Client: Which surface of this HAD-like protein from Dothideomycetes does the minibinder cover? Here are the sequences.

Target: MEPPPVKACLFDMDGLLLNTEDLITVCINIILRKYGKQDLPWSLKARIQGRSAEASDEILQDWAQMHIDKDEYKRQQKALHDRIFPTSEPLPGVVELLRRLDSTSGVSLALATSSTQAIFKTKTAGCRSLFDCFPHDCQVLGDDPRVEHHKPAPDIYLQALACVNDRRETVDGQDSVTAAECLVLEDSIQGVDAGKRAGMQVLWVPHRGLLHELLQGDIANDDEATLGWIRMLTSLEHFPYALYGLSN

Starting binder: MRILPFLYMVTKDGTELEVALAKDDKTGEYGIYLKVTKGDEEKVKLEAKAKTFKEAFKAFLKLVLEIIDKYE

Backbone model:
């Protein structure tokens, strides 16, 4: 059965809009090397990307055994984040995609990121205007108290849909959008799973390193129940507007 | 036949490439298909078969990575 045309696009940020998944890895590797540890392998990266900072840090510290105080780790990360995250850049095709969707009548745009307000400000410092197409009331950040459970739970995408519908009803004079009419754009397995659990269409744009890991590894997330219902792109440069009813 | 994950991309010369993982509901077997469209010409080729989803998904990823390496 063919899904309905898309009326709302719900965007992850890290590794989807911005190259910040790569920058996150750079920051982690600097600390790992400082404590005599090997660089972060994709086998672990695949498990932590898309999660909250707290969940990711727990997984990383259990794996790395750096024996560093939790608060000291956060201080060292913050120092690196403040210097490195502002160097972020849009990923290929993102600027044109957002421009075209923003000019498409009847399509709502929302942001759903595990980044907190403070970290979002740092990650976007060099490209703030890219985010002008996302209404402020349709930006769901990682510290939003309305999000109870983080990815892979569907909560962040369900909250983004609620924000879209509140705005459509109260500001735009438009009909509400169903979950099936939403397109989630994601790079991570956790985020893809969150979108599918929310009952939404999902477009997966994985990092090449993740693809290599899935080919070589034995990750439980690659079974038919999780991965068999995805559509994948190598890059947002190839976004298939007609497939989703978004042709202009 | 049930269509599972697929890849779509366009090469620099405008050739459209689609890689699809499809399950034959009658046999339960999986096929990995490459569709190439250039202008008005379209060609579809079965590139691999697999009996389990895990094998099929790995064959799909292998073809996707080969295409990325070749055309990007």
């Amino acid at each position: 059965m063919e899904p309905p045309p898309v009326k709302a696009c719900l965007f992850d940020m890290d590794g989807l809009l911005l190259n910040t998944e790569d920058l996150i890895t750079v920051c982690i590797n600097i600390i790992l090397r400082k404590y005599g540890k090997q660089d972060l392998p994709w086998s672990l990266k695949a498990r932590i990307q898309g999660r909250s900072a707290e969940a990711s840090d727990e997984i990383l510290q259990d794996w790395a055994q750096m024996h560093i105080d939790k608060d000291e780790y956060k201080r060292q990360q913050k120092a690196l984040h403040d210097r490195i995250f502002p160097t972020s850049e849009p990923l290929p095709g993102v600027v044109e995609l957002l421009r075209r969707l923003d000019s498409t009548s009847g399509v709502s745009l929302a942001l759903a990121t595990s980044s907190t307000q403070a970290i979002f400000k740092t990650k976007t410092a060099g490209c703030r205007s890219l985010f002008d197409c996302f209404p402020h009331d349709c930006q769901v950040l990682g510290d939003d108290p309305r999000v109870e459970h983080h990815k892979p739970a569907p909560d962040i995408y369900l909250q983004a849909l609620a924000c879209v519908n509140d705005r459509r009803e109260t500001v735009d004079g438009q009909d509400s959008v169903t979950a099936a009419e939403c397109l989630v754009l994601e790079d991570s397995i956790q985020g893809v799973d969150a979108g599918k659990r929310a009952g939404m269409q999902v477009l997966w744009v994985p990092h090449r390193g993740l693809l290599h890991e899935l080919l070589q590894g034995d990750i439980a997330n690659d079974d038919e129940a999780t991965l068999g219902w995805i559509r994948m792109l190598t890059s947002l440069e190839h976004f298939p507007y007609a497939l989703y009813g978004l042709s202009n | 036949m049930r269509i599972l994950p697929f890849l779509y991309m366009v090469t620099k010369d405008g050739t459209e490439l689609e890689v699809a993982l499809a399950k034959d509901d009658k046999t339960g077997e999986y096929g990995i298909y490459l569709k190439v469209t250039k202008g008005d010409e379209e060609k579809v080729k079965l590139e691999a078969k697999a009996k389990t989803f895990k094998e099929a998904f790995k064959a799909f990823l292998k073809l996707v990575l080969e295409i990325i390496d070749k055309y990007e």

Consultant: It covers an exposed strand, a neighbouring leucine-rich helix and an acidic stretch between them. The binder's first strand pairs with the target's strand, while its helix lies across the leucines. Residues numbered up to 72 are the binder's, and those above 200 are the target's. Every structure and outcome here is computed, not measured. Each trial is compared with the template, the best design so far.

Client: What comes of proline 5 to isoleucine, leucine 7 to phenylalanine and methionine 9 to lysine?

Consultant: The trial scores below the template. Phe6 and Tyr8 lose their backbone hydrogen bonds to target Met232, and position 7 shifts toward Pro240. Disturbed strand pairing is the likely cost, though no single mutation can be blamed.

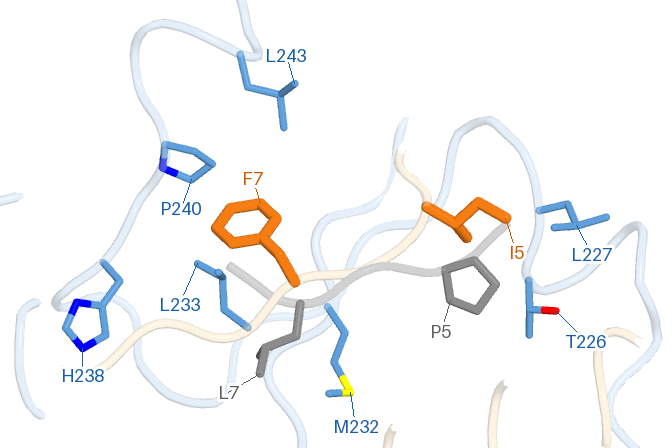
Leucine 7 to phenylalanine and proline 5 to isoleucine, old side chains gray and new ones orange, with target Leu227, Met232 and Pro240 in blue. These views use one predicted model apiece and draw its polar contacts as dashes; only those that persist from model to model count as bonds in the text.

Client: And arginine 2 to tryptophan with leucine 65 to serine?

Consultant: They are predicted to impair binding. Ser65 hydrogen-bonds to target His212 but gives up leucine's packing against Leu211 and Leu215, probably a poor exchange on an oily surface. Position 2 also leaves Trp229.

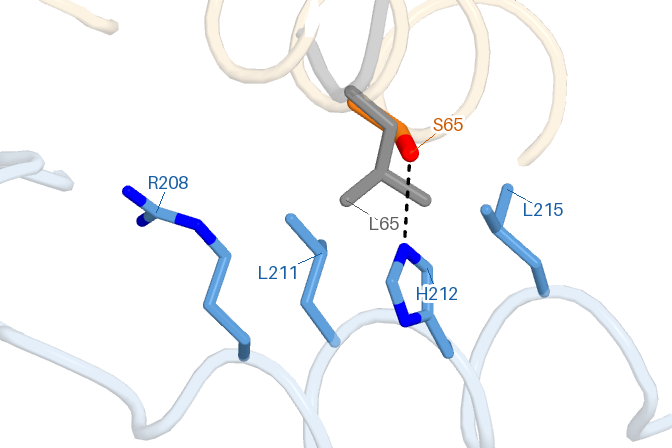
Leucine 65 to serine, beside target Leu211, His212 and Leu215.

Client: What about arginine 2 to valine and lysine 58 to tryptophan?

Consultant: That pair scores below the template. Trp58 rests against target Leu215 but lacks lysine's hydrogen bond to the Gly217 backbone, and Val2 does not hold Trp229. Either loss could matter.

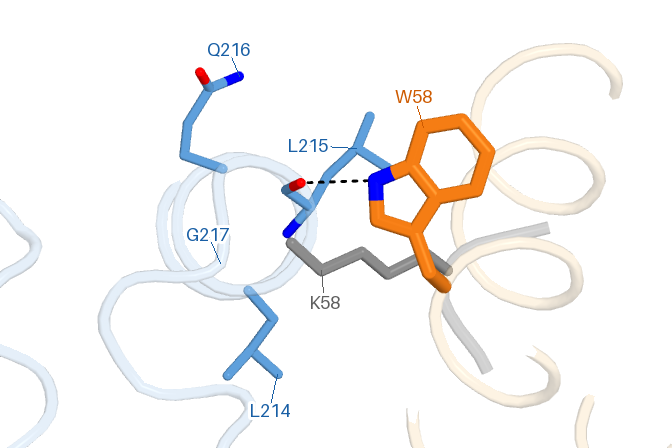
Lysine 58 to tryptophan, near target Leu215 and Gly217.

Client: Arginine 2 to isoleucine, phenylalanine 53 to leucine and isoleucine 68 to alanine?

Consultant: Predicted binding is about unchanged, so the template stays. Position 2 lets go of target Trp229, Leu53 keeps only Glu224, and Ala68 only Thr234. The lost packing seems dispensable.

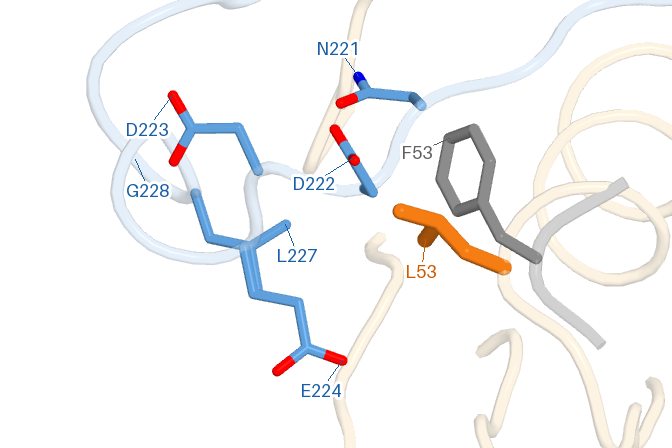
Phenylalanine 53 to leucine, with target Asp223, Glu224 and Leu227.

Client: How do phenylalanine 6 to threonine and leucine 7 to phenylalanine fare?

Consultant: They are predicted to improve binding, and both enter the template. Thr6 hydrogen-bonds to target Arg231, where phenylalanine only packs, and its backbone now pairs with Ile230 as well as Met232. Phe7 keeps leucine's partners. Threonine suits strands, so the longer pairing may explain the gain, but neither mutation is tested alone.

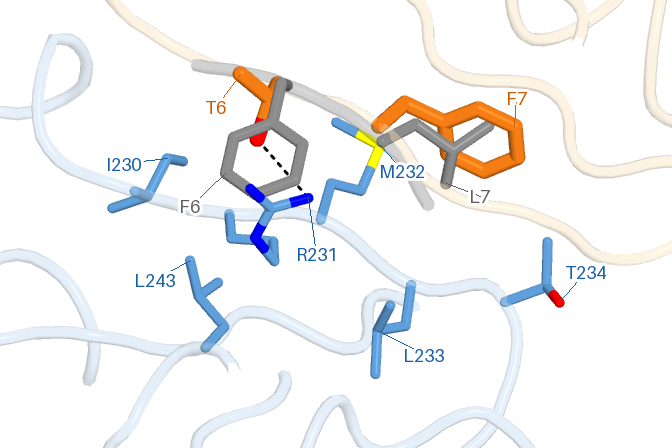
Phenylalanine 6 to threonine and leucine 7 to phenylalanine, along target Ile230 to Thr234.

Client: Phenylalanine 7 to glutamine, leucine 61 to phenylalanine and glutamate 72 to aspartate?

Consultant: This scores far below the template. Polar Gln7 loses target Leu233 and Thr234, and Thr6 unpairs from Ile230. Asp72 keeps the salt bridge to Arg208. Phe61 reaches more residues, including Trp204 and Met232, but its bulk may crowd the interface.

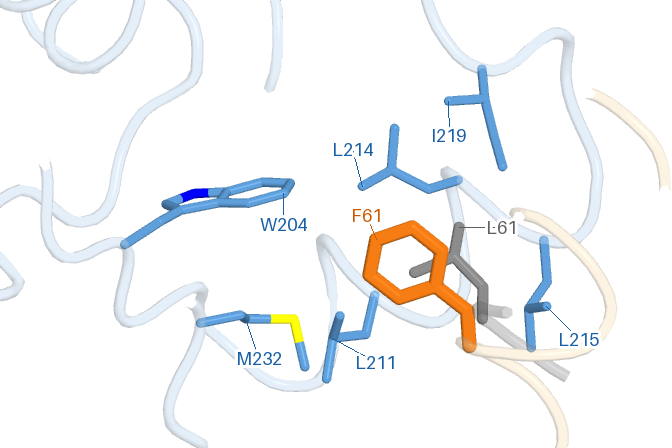
Leucine 61 to phenylalanine, among target Trp204, Leu211, Leu214 and Met232.

Client: What of phenylalanine 53 to arginine, leucine 65 to tryptophan and isoleucine 68 to valine?

Consultant: Together they are predicted to impair binding. Arg53 bonds to the backbone of target Asp222, and Trp65 picks up Arg208 as Val68 drops it. These contacts don't explain the decline.

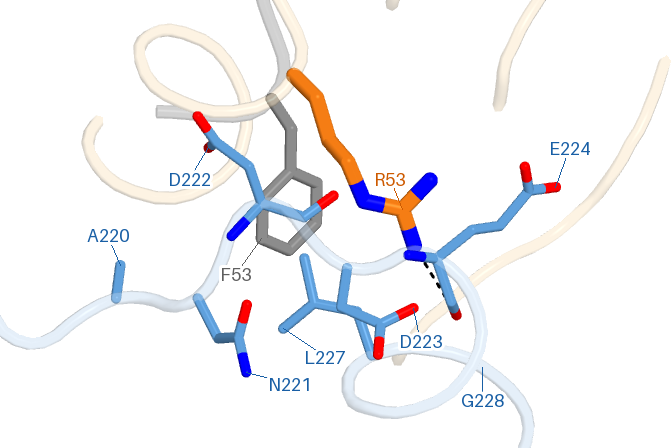
Phenylalanine 53 to arginine, near target Asp222, Glu224 and Leu227.

Client: Isoleucine 3 to threonine with threonine 6 to methionine?

Consultant: The trial comes out level and is not kept. Position 3 still only grazes target Gly228. Met6 trades the hydrogen bond to Arg231 for packing and preserves the strand pairing, which suggests the backbone matters more here than threonine's hydroxyl.

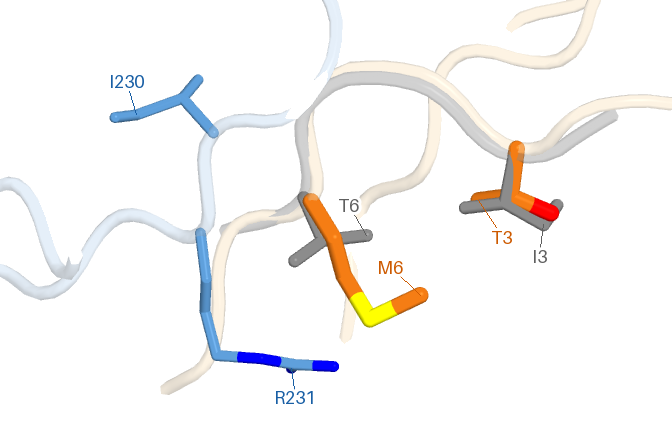
Threonine 6 to methionine and isoleucine 3 to threonine, with target Ile230 and Arg231.

Client: And proline 5 to isoleucine with isoleucine 68 to alanine?

Consultant: This design scores above the template and replaces it. Position 5 moves from target Gly228 to light contact with Leu227 and Ile230, Ala68 merely brushes Arg208 and Thr234, and Met9 gains His238. Proline lacks a backbone NH and fits strands poorly, so replacing it may help. Yet both mutations appear in earlier trials that bring no gain, so context matters.

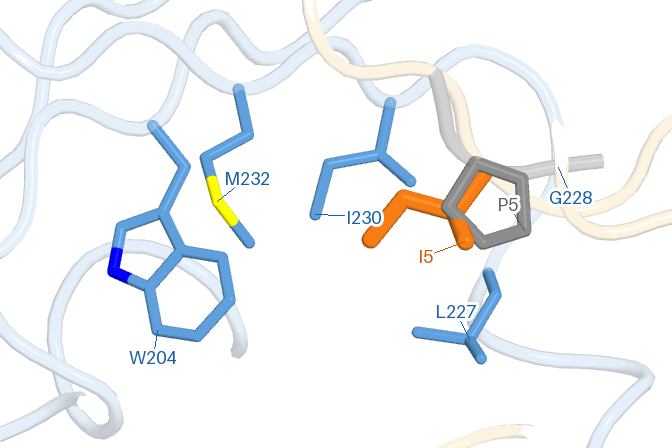
Proline 5 to isoleucine, near target Leu227, Gly228 and Ile230.

Client: What happens with lysine 23 to glutamate and glutamate 72 to arginine?

Consultant: The prediction hardly moves, and the template stays. Salt bridges to target Glu224 and Arg208 disappear, and Arg72 sits near a like charge. Perhaps water screens these charges enough that they contribute little.

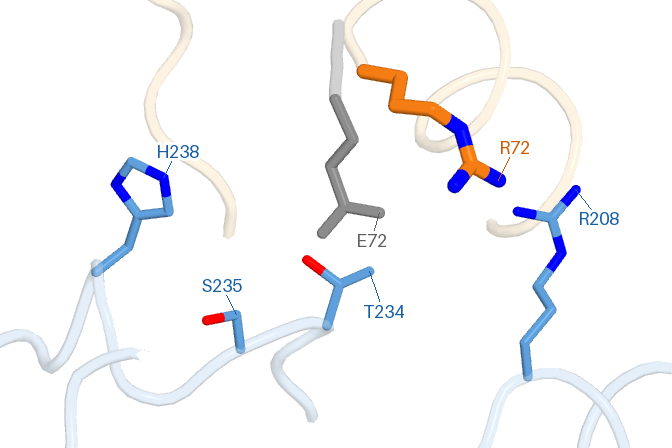
Glutamate 72 to arginine, beside target Arg208 and Thr234.

Client: Tyrosine 8 to phenylalanine and alanine 68 to glycine?

Consultant: They score on a par with the template and are left out. Phe8 keeps the backbone bond to target Met232 and the packing against Leu233 and Pro240, so the hydroxyl looks unnecessary. Gly68 loses only faint contacts.

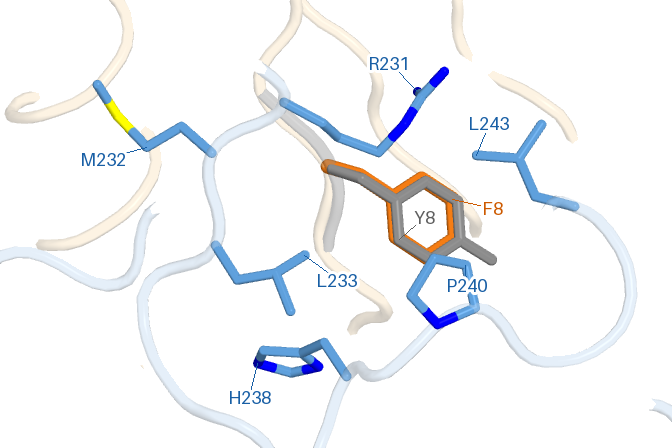
Tyrosine 8 to phenylalanine, with target Met232, Leu233 and Pro240.

Client: How about glutamate 41 to lysine and lysine 62 to arginine?

Consultant: No real change is predicted, and neither is carried forward. Position 41 has no lasting contact either way, and Arg62 settles closer to target Leu215 without evident benefit.

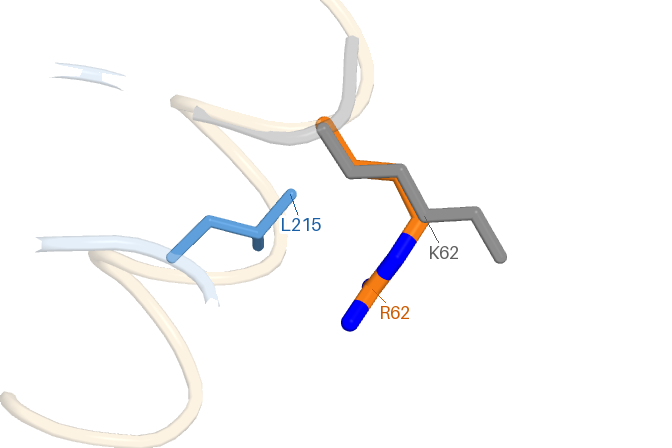
Lysine 62 to arginine, beside target Leu215.

Client: Phenylalanine 7 to asparagine, phenylalanine 60 to valine and aspartate 69 to glutamine?

Consultant: The combination is predicted to impair binding. Asn7 loses target Leu233 and Thr234, Val60 falls short of Met232, and neutral Gln69 gives up the salt bridge to Arg208. The resemblance to Gln7 suggests that position 7 needs a hydrophobic side chain, though neither trial isolates it.

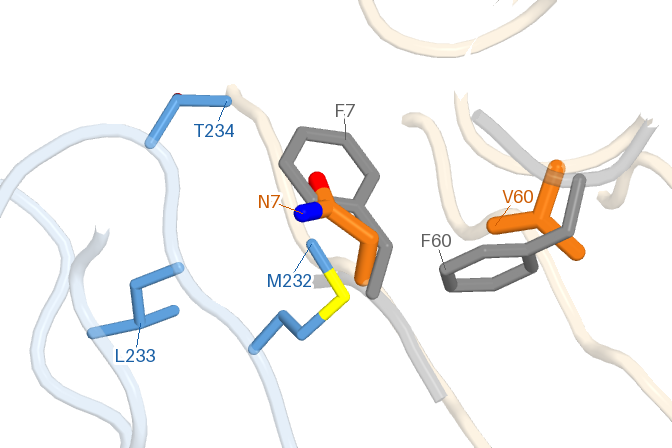
Phenylalanine 7 to asparagine and phenylalanine 60 to valine, with target Met232, Leu233 and Thr234.

Client: What follows from isoleucine 5 to arginine, methionine 9 to isoleucine and phenylalanine 57 to arginine?

Consultant: The result scores below the template. Both arginines form salt bridges with target Asp222, Arg57 also reaches Asp218, and Ile9 keeps His238. However, Phe53 loses Leu227. Stripping water from charged groups beside a hydrophobic patch may cost more than the bridges repay.

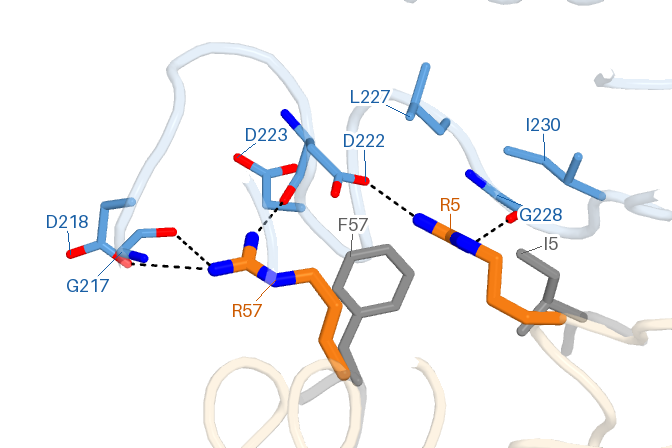
Isoleucine 5 to arginine and phenylalanine 57 to arginine, near target Asp218, Asp222 and Ile230.

Client: Isoleucine 3 to threonine and aspartate 25 to leucine?

Consultant: It is effectively a tie, so the template stands. Thr3 just skims target Trp229, and position 25 remains off the interface. Arg2 loses its salt bridge to Glu224 at no apparent cost.

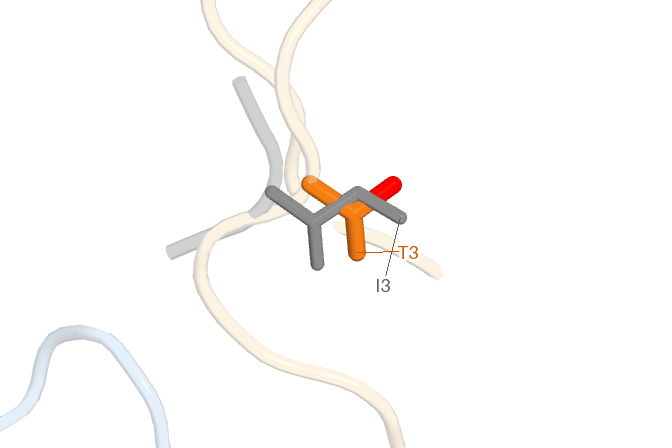
Isoleucine 3 to threonine, with no target residue near enough to draw.

Client: And isoleucine 5 to phenylalanine with phenylalanine 53 to asparagine?

Consultant: Predicted binding holds steady, and neither is adopted. Phe5 packs against target Trp204, Ile230 and Met232. Asn53 hydrogen-bonds to Asp223 but leaves Leu227, while Arg2, Lys23 and Tyr30 lose their bonds to Glu224. Gains and losses may cancel.

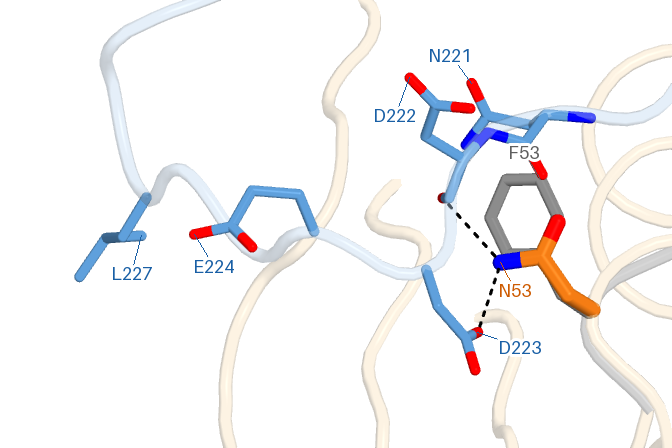
Phenylalanine 53 to asparagine, near target Asn221, Asp223 and Glu224.

Client: What about alanine 22 to isoleucine, phenylalanine 53 to leucine and leucine 61 to valine?

Consultant: These are predicted to improve binding, and all join the template. Val61 adds target Leu211 to Leu214 and Leu215, Leu53 keeps Glu224 and Leu227, and Leu4 gains packing against Leu227 and a backbone bond to Gly228. Ile22 has no stable target contact. Smaller helix side chains may let the strand pair further, but the credit cannot be divided.

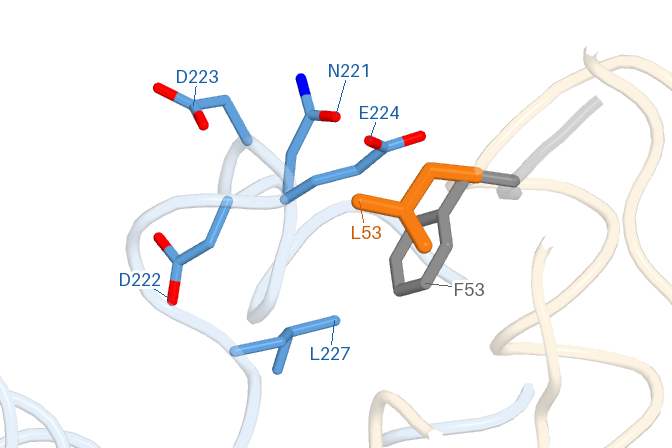
Phenylalanine 53 to leucine, beside target Asp223, Glu224 and Leu227.

Client: Which design is best overall?

Consultant: That last one, which scores far above the start and has a confidently predicted interface. It carries Ile5, Thr6, Phe7, Ile22, Leu53, Val61 and Ala68.

Final binder: MRILITFYMVTKDGTELEVALIKDDKTGEYGIYLKVTKGDEEKVKLEAKAKTLKEAFKAFVKLVLEIADKYE

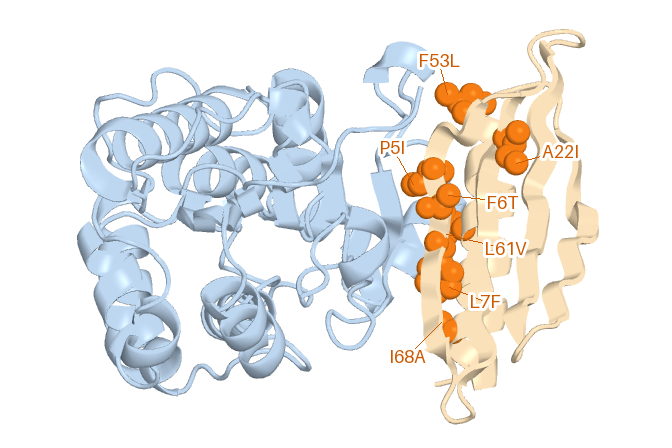
The whole final complex, target pale blue and binder pale orange, with side chains that differ from the start as orange spheres.

Client: So what does this target want from a binder?

Consultant: The predictions favor a binder strand, from position 4 to 8, whose backbone pairs with target Gly228, Ile230 and Met232. That goes with a hydrophobic residue at 5, threonine or methionine at 6, phenylalanine at 7 and an aromatic ring at 8. On the binder helix, they favor moderate aliphatic side chains at 61 and 65 against the target's leucines, with Phe57 and Phe60 covering Trp204 and Met232. Leucine suits position 53, and 68 can be small.

Salt bridges from positions 2, 23 and 72 appear optional. Since the mutations come in groups, the warnings are inferences: avoid polar residues at 7, serine or tryptophan at 65, added bulk at 58 or 61, and arginines at 5, 53 or 57, however inviting the acidic stretch looks. Above all, the predictions favor keeping the strands paired.